# Reviewing a minibinder for a Kaistella DUF3883 domain-containing protein

A leucine near the C-terminus of the target, a DUF3883 domain-containing protein from Kaistella, is the landmark of this site. It lies on a strand, and the starting 89-residue minibinder gathers helix and strand side chains around it.

Target sequence: MEKFVSWLGQNTKIKTPKSYAQGVEKFTERQNLSKIFEANSYQLNDLLNTFDENTIFEKNDKSHLKRFVESKGLDPNEYSIFDRKENEKKSKKTEKTAIKDITEHFTKEGYEVKNVETDNCGWDLEAIKGNENLLLEVKGLSGKFYTINLSENEYKKLKELDKKNQKNYRICIVTNCKSAKSKRVKLFLKYDGSEFLSDINTLIKKEEIISVRLRSDSSKKRLKN

Starting binder sequence: VSEEELEASEMPSRELLRRLDAAMDEERRTGSDAARRRRERALRMQANVVRNALRDGAGPAILAIPAASGLGIKVEIKPTKKWSLRIVN

This is the structural model for those sequences.
Amino acid sequence: MEKFVSWLGQNTKIKTPKSYAQGVEKFTERQNLSKIFEANSYQLNDLLNTFDENTIFEKNDKSHLKRFVESKGLDPNEYSIFDRKENEKKSKKTEKTAIKDITEHFTKEGYEVKNVETDNCGWDLEAIKGNENLLLEVKGLSGKFYTINLSENEYKKLKELDKKNQKNYRICIVTNCKSAKSKRVKLFLKYDGSEFLSDINTLIKKEEIISVRLRSDSSKKRLKN
Amino acid sequence: VSEEELEASEMPSRELLRRLDAAMDEERRTGSDAARRRRERALRMQANVVRNALRDGAGPAILAIPAASGLGIKVEIKPTKKWSLRIVN
Repeated sequence: MEKFVSWLGQNTKIKTPKSYAQGVEKFTERQNLSKIFEANSYQLNDLLNTFDENTIFEKNDKSHLKRFVESKGLDPNEYSIFDRKENEKKSKKTEKTAIKDITEHFTKEGYEVKNVETDNCGWDLEAIKGNENLLLEVKGLSGKFYTINLSENEYKKLKELDKKNQKNYRICIVTNCKSAKSKRVKLFLKYDGSEFLSDINTLIKKEEIISVRLRSDSSKKRLKN
Repeated sequence: VSEEELEASEMPSRELLRRLDAAMDEERRTGSDAARRRRERALRMQANVVRNALRDGAGPAILAIPAASGLGIKVEIKPTKKWSLRIVN
């Protein structure tokens, strides 16, 4: 908790950082998540991906949690539970930064880079050099890379390209897109038909996100004798 | 996933079932919206425990705890058609 309070004071204009931290604590108590302040970024990412229509958010819970997520180096825009309009604005800025970085990267390597975001083709950029044509999906993150999510449509497009034996698709990840201090890191993923391979030999785990719902009717509870 | 995280995930299910049992009894006695909301919250917390356990490789035994409770719990598991790509450290 104290680390989060300090982070809020250093990185935000929030006048009541202790109140924000207390808000996160109350949320965790209601959700039985008592170790959230001790959670690493993987644990927090996993938790955030489990929230769905069944998760109860009280007033300000999302605002408090959003700041806590940022304090752990995660991008709130990757999670559907946060404010859509504000997330869309921040996502556009982060995406623009990432596209610029990836365009510069491939241009330096001798590719002609086309922005095709508006062409509804299922990727953001095409990089062309001689007979080589790379199809680039760009993911910009405000913080560190720990997890990205693929939509159903993005995964469907990936599988379509794989069926056509098109091995020229890449996911290009750019980290720290909002940081003036942290070096932006690029990570490139290639799909081989069964798994994702990174350009730095990092193991990539692909998992389908599941939703679990429990229901009960108090009238159907077996009476205790 | 650390050993601490695994240990923390194993204990809450029974406590959440006790809370659910109490909330169902209160809702039956009072019919209040507050009691109903407590029951719904307990169910959602239990669902999170089940989902986290399934993600971490727990077998069918994790589903048996709520089903065997005598509380009339129905478990529904659905794919979200979303995928996570994660670095494994």

That leucine is target L214. The binder's first strand pairs with target S211 to R215, and its second runs between target Y146 to L150 and L203 to E207. Every structure and binding effect described here is a computed prediction, and none has been measured.

## R28E+R55N+W83R

Binder R28, in helix 1, grazes target S218, K221 and L223, while binder R55, in helix 2, grazes target D46, T50 and E207. W83, in binder strand 2, pairs with the backbone of target L150 and rests against Y155 and K206 to E208.

The variant is predicted to be strongly deleterious, and the starting sequence remains the working design. No reliable pose emerges. Replacing a broad aromatic ring with a flexible cation is a plausible cause, though the three substitutions are not separated.

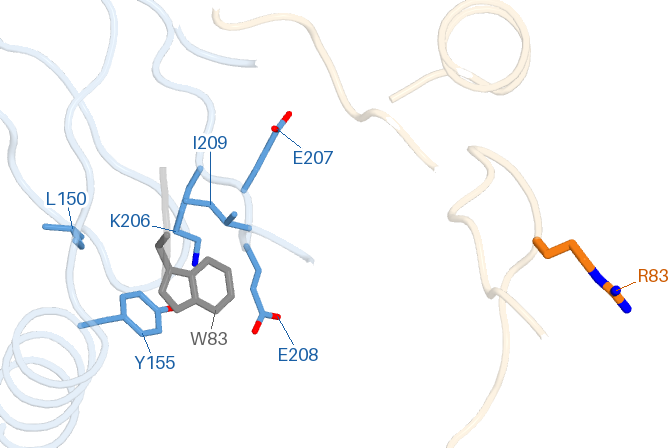
W83R overlaid on the earlier pose near target L150, Y155 and E207, with the old side chain gray, the new one orange and target residues blue. Throughout, dashed lines are the polar contacts of just the one model drawn; a bond that most other predictions lack is treated as absent in the text.

## L43V+M45I+R55L

All three positions are in binder helix 2. L43 lies against target L214 to S216, M45 meets target Q31, and R55 sits at the fringe of the interface.

This variant scores far below the working design and has no dependable placement. Valine and isoleucine branch at the beta carbon and suit helices less well, which may disturb this one.

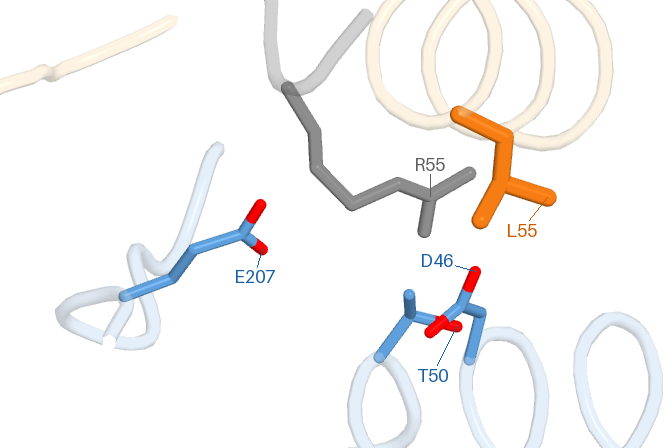
R55L overlaid on the earlier pose beside target D46, T50 and E207.

## P12R+L71F+K78E

Binder P12, in helix 1, brushes target N32, and binder loop residue L71 contacts target K221. K78, in binder strand 1, makes a backbone hydrogen bond with target S211.

The combination is predicted to be severely damaging, leaving the pose uncertain. Glutamate could make the same backbone bond, so these contacts offer no clear explanation.

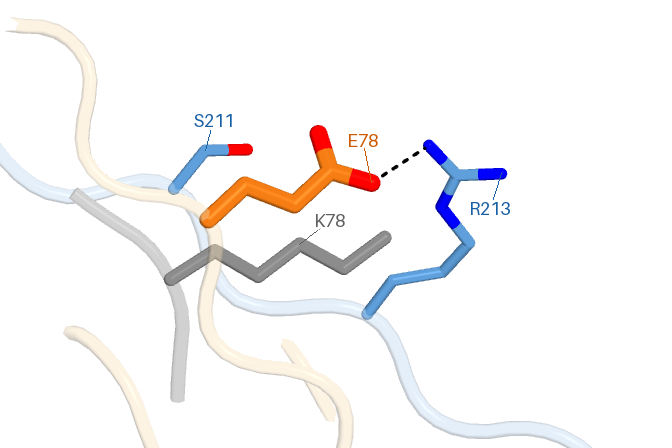
K78E beside target S211 and R213.

## R28A+L43F+S84L

Binder R28 only skims the target's C-terminal tail, and binder L43 covers target L214 to S216. S84, in binder strand 2, pairs with the backbone of target E207 and touches I209.

The variant is predicted to be beneficial and becomes the working design. Binder A28 has no steady contact, F43 keeps the leucine's partners, and L84 adds target T147 to the serine's. Leucine probably buries more nonpolar surface between target T147 and I209, and removing R28 may ease repulsion from the lysine-rich tail. Neither effect is isolated.

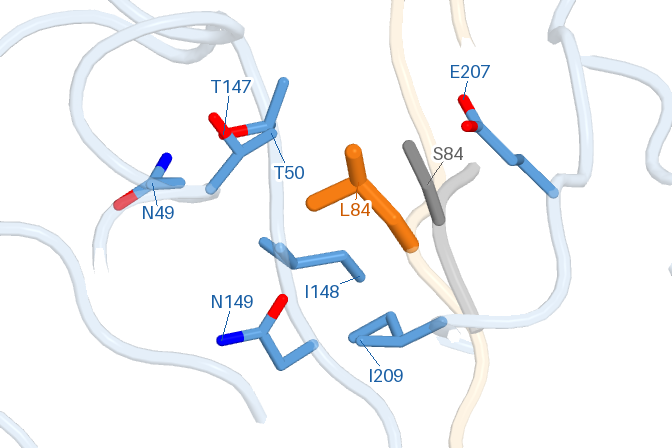
S84L among target T147, N149, E207 and I209.

## A28R+K78H

Binder A28 stands clear of the target, while binder K78 pairs through its backbone with target S211.

Together these substitutions score far below the working design, with no trustworthy pose. Arginine merely restores the starting residue, so suspicion falls more on the histidine, although the contacts do not show why.

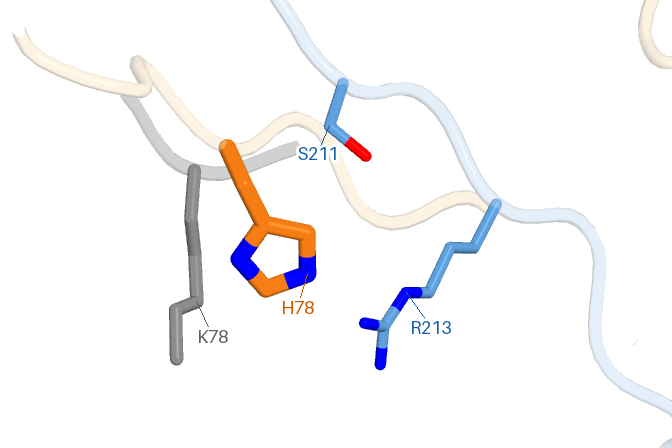
K78H beside target S211 and R213.

## E10I+E76Y+K78R

Binder E10, in helix 1, has no stable target partner. In binder strand 1, E76 pairs with the backbone of target R213 and forms a salt bridge with R215, and K78 pairs with target S211.

The predicted effect is strongly deleterious, and the complex cannot be placed with confidence. Tyrosine gives up the charge that complements target R215, a reasonable but unproven cause.

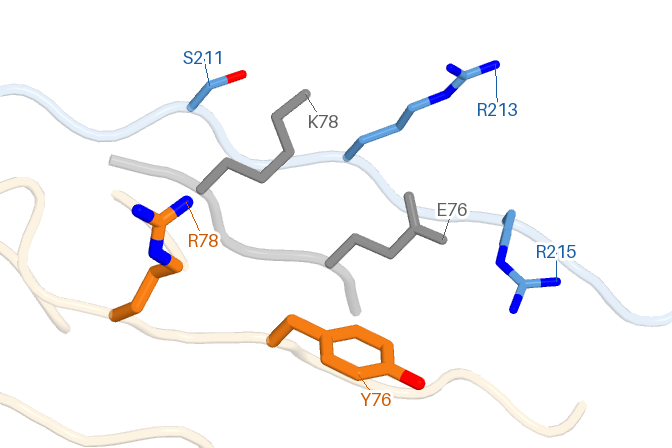
E76Y and K78R overlaid on the earlier pose near target S211, R213 and R215.

## M45E+I87W+V88L

Binder M45 touches target R30 and I56. In binder strand 2, I87 contacts target Y42, F145 and T202 and pairs with Y146, while V88 pairs with target L203 and leans on it and K205.

This set is predicted to be highly damaging and yields no convincing pose. Tryptophan may be too bulky for a position between paired strands, but the other substitutions could contribute.

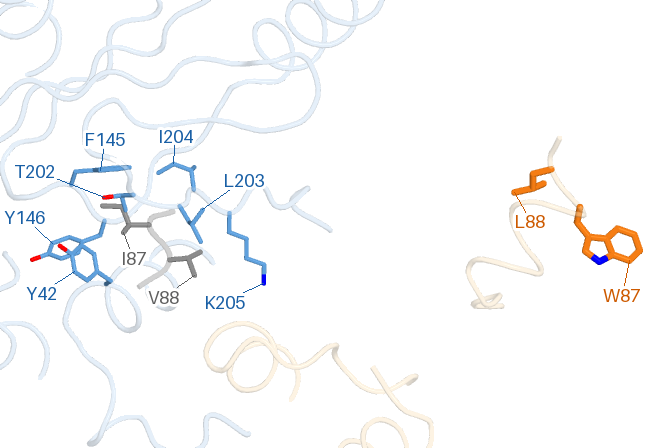
I87W and V88L overlaid on the earlier pose near target Y42, F145, T202 and L203.

## E10S+N48Y+R86K

Binder E10 is free of the target, and binder N48, in helix 2, grazes target Q31 and T55. R86, in binder strand 2, forms salt bridges with target D46 and E207 and pairs with the backbone of K205.

The variant scores far below the working design, and its placement is unresolved. Lysine keeps the charge but may span the acids less well than arginine. A large ring at binder position 48 is another suspect.

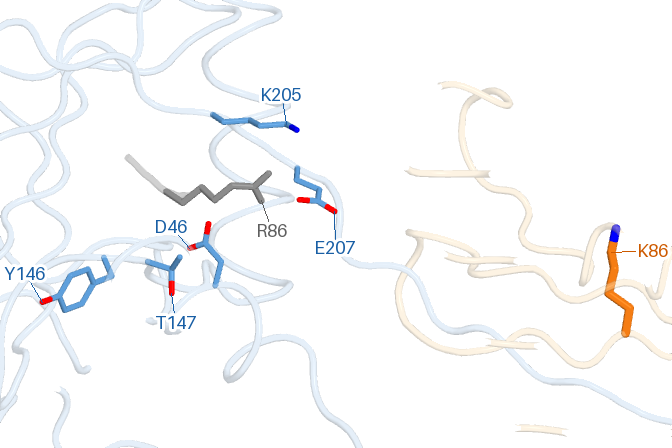
R86K overlaid on the earlier pose near target D46, K205 and E207.

## R55Y+I77R

Binder R55 now rests on target D46 and T50. I77, in binder strand 1, sits against target I210.

The pair is predicted to be deleterious and is not kept. The pose shifts, taking binder Y55 to target K35, I36, E38, A39 and Q43 and leaving binder R77 only grazing target I210 to V212. Binder helix 2 also loses contacts with target V212 and L214. A charge beside target I210 may disrupt this hydrophobic patch.

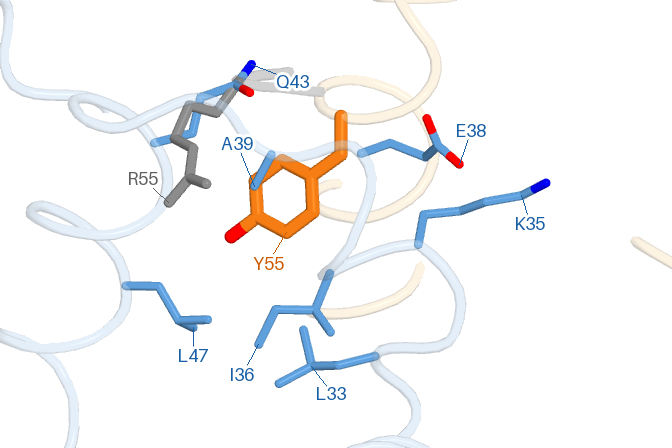
R55Y near target K35, I36, E38, A39 and Q43, with the old binder overlaid on the new pose.

## T80S+L85A+R86E

Binder loop residue T80 hydrogen bonds to the backbone of target I209 and nestles against I209 to S211. In binder strand 2, L85 contacts target I148, L150, F196 and K206, and R86 bridges target D46 and E207.

These substitutions are predicted to be very damaging, and no credible pose remains. Alanine would leave a hydrophobic pocket underfilled and glutamate would face two acids, so either could account for it.

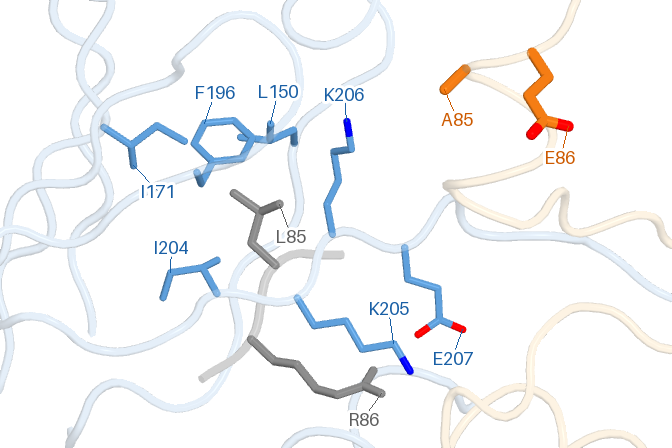
L85A and R86E overlaid on the earlier pose near target L150, F196, I204 and E207.

## R55K+V75E+K78A

Binder R55 touches target D46 and T50. In binder strand 1, V75 lies on target L214 and K78 pairs with target S211.

The result scores far below the working design, without a reliable pose. Burying a carboxylate against target L214 is a likely cost, though binder K78 and R55 change too.

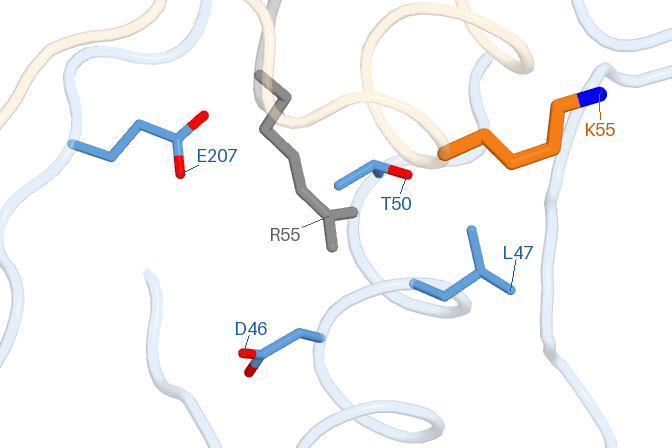
R55K overlaid on the earlier pose beside target D46, T50 and E207.

## R41H+R55Q

In binder helix 2, R41 lies against target I56, and R55 against target D46 and T50.

A strongly deleterious effect is predicted. Binder H41 only brushes target Q31, and binder Q55 only brushes target E207. Binder R51 also loses its hydrogen bond to target T50 and its salt bridge with D52. The shorter, largely uncharged side chains seem to loosen the helix from this acidic surface.

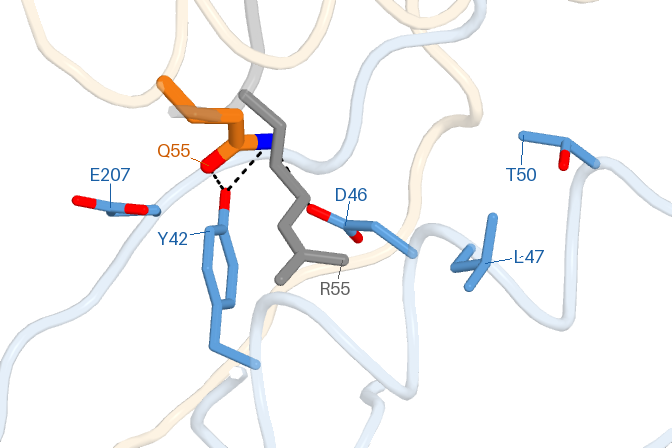
R55Q near target D46, T50 and E207.

## A47P+R55P+T80N

In binder helix 2, A47 fits against target V212 and R213, and R55 against target D46 and T50. Binder T80 hydrogen bonds to target I209.

The variant is predicted to be severely damaging, with no settled pose. Proline lacks the amide hydrogen needed for helical bonding, so two of them probably distort the helix. The effect of T80N cannot be read separately.

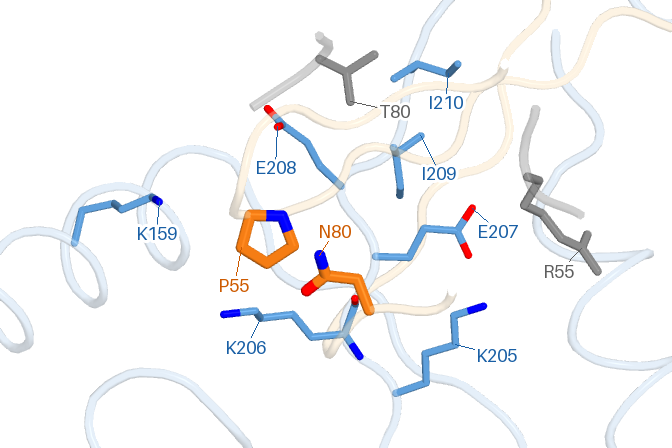
T80N and R55P overlaid on the earlier pose near target E207, I209 and I210.

## F43L+K82R

Binder F43 covers target L214 to S216. Binder loop residue K82 pairs with and rests against target I209.

This variant scores below the working design. Binder R82 keeps the lysine's contacts, but L43 touches only target L214, and binder W83 loses target L158 and F196. Arginine may unsettle the adjacent tryptophan, though the cost could come from either substitution.

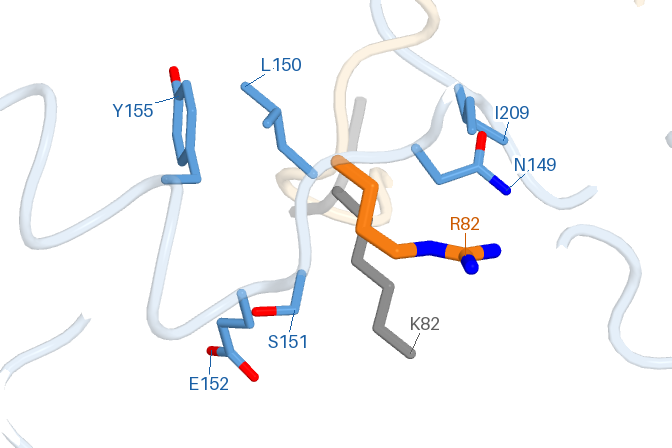
K82R near target E152, Y155 and I209.

## D25E+P66L+I87L

Neither binder D25, in helix 1, nor binder P66, in helix 3, has a steady target contact. Binder I87 touches target Y42, F145 and T202 and pairs with Y146.

The combination is predicted to be advantageous and becomes the working design. Binder L87 keeps those contacts and now also packs against target Y146. Binder E25 grazes target K221, and L66 makes no steady contact, but binder L20 and V50 reach target L214. Leucine may fit better at position 87, and removing the proline may steady helix 3, but the credit cannot be divided.

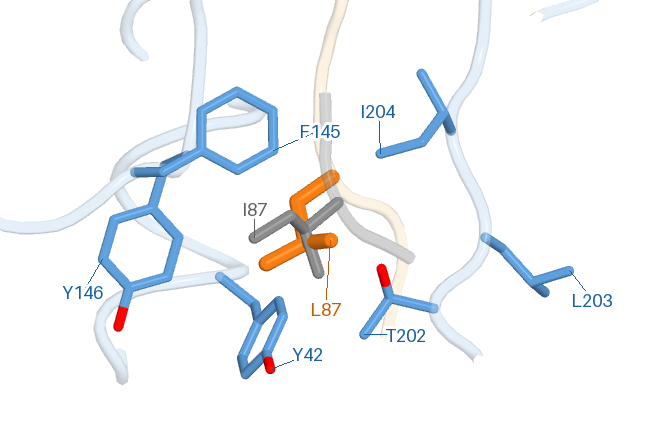
I87L among target Y42, F145, Y146 and T202.

## F43L+W83Q

Binder F43 lies over target L214 to S216. Binder W83 pairs with target L150 and spreads across it, Y155, L158, K159 and K206 to E208.

The variant scores far below the working design and lacks a dependable pose. Glutamine, like arginine earlier, probably cannot replace the ring's broad nonpolar face, although neither is tested alone.

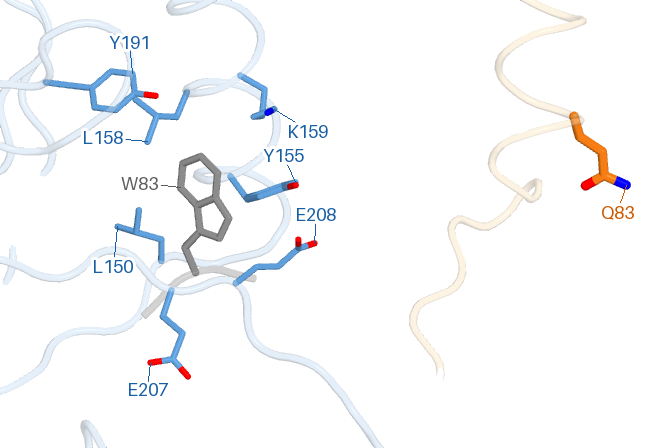
W83Q overlaid on the earlier pose near target L150, Y155, L158 and K159.

## F43L+N48S

Binder F43 contacts target L214 to S216. Binder N48 now hydrogen bonds to target D52 and the backbone of T50.

The pair is predicted to be beneficial and becomes the working design. Binder L43 keeps the phenylalanine's partners, and S48 retains only the bond to target D52. Binder M24 gains target S216 and binder Q46 gains target L214, which binder L20 and V50 release. A smaller polar residue may let helix 2 settle differently, but the contacts do not clearly explain the gain. Leucine at position 43 is evidently tolerated in the model, which makes K82R and W83Q the likelier culprits earlier.

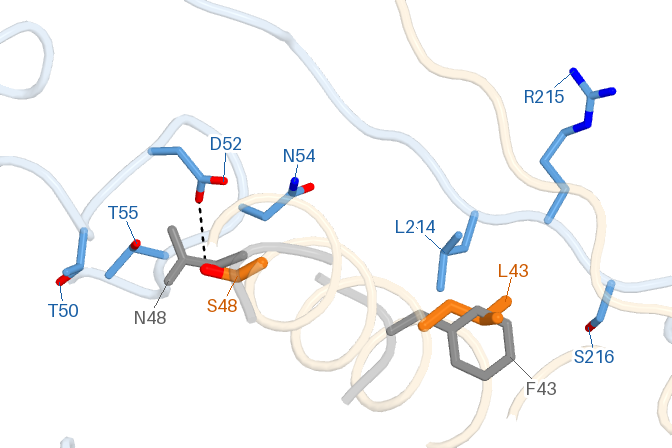
F43L and N48S near target T50, D52 and L214 to S216.

## The resulting design

The best design overall carries D25E+R28A+N48S+P66L+S84L+I87L, with position 43 back at leucine. It scores far above the start, and its interface is predicted with confidence.

Final binder sequence: VSEEELEASEMPSRELLRRLDAAMEEEARTGSDAARRRRERALRMQASVVRNALRDGAGPAILAILAASGLGIKVEIKPTKKWLLRLVN

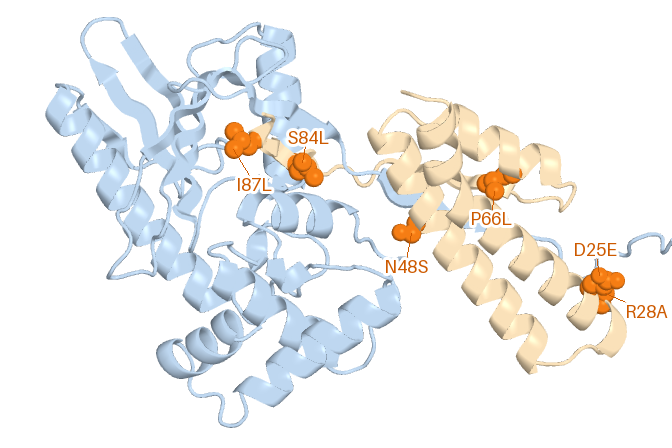
The whole final complex, with the target pale blue, the binder pale orange and side chains that differ from the start as orange spheres.

## What this target wants

The predictions favor backbone pairing along both binder strands, supported by well-fitted nonpolar side chains. Binder W83 supplies a large aromatic face for target L150 and Y155, and binder L85 reaches target L150, F196 and I204. Leucine at binder 84 covers target T147 and I209, and at binder 87 it meets target Y146 and T202. Target V212 and L214 suit a hydrophobic cover from binder L43, A47, V50, L66, I73 and V75.

Around this core, the models favor binder E76 opposite target R215, binder R55 and R86 near target E207, and binder R51 and S48 beside target D52. Binder T80 bonds to the backbone of target I209. Binder K78 is worth keeping because every variant replacing it scores far lower, although its contacts do not explain why.

The predictions disfavor charges at binder 75 and 77, polar replacements for W83, a small residue at 85, an acid at 86, tryptophan at 87 and prolines in helix 2. All of these preferences are inferred from variants with several substitutions, so each remains provisional.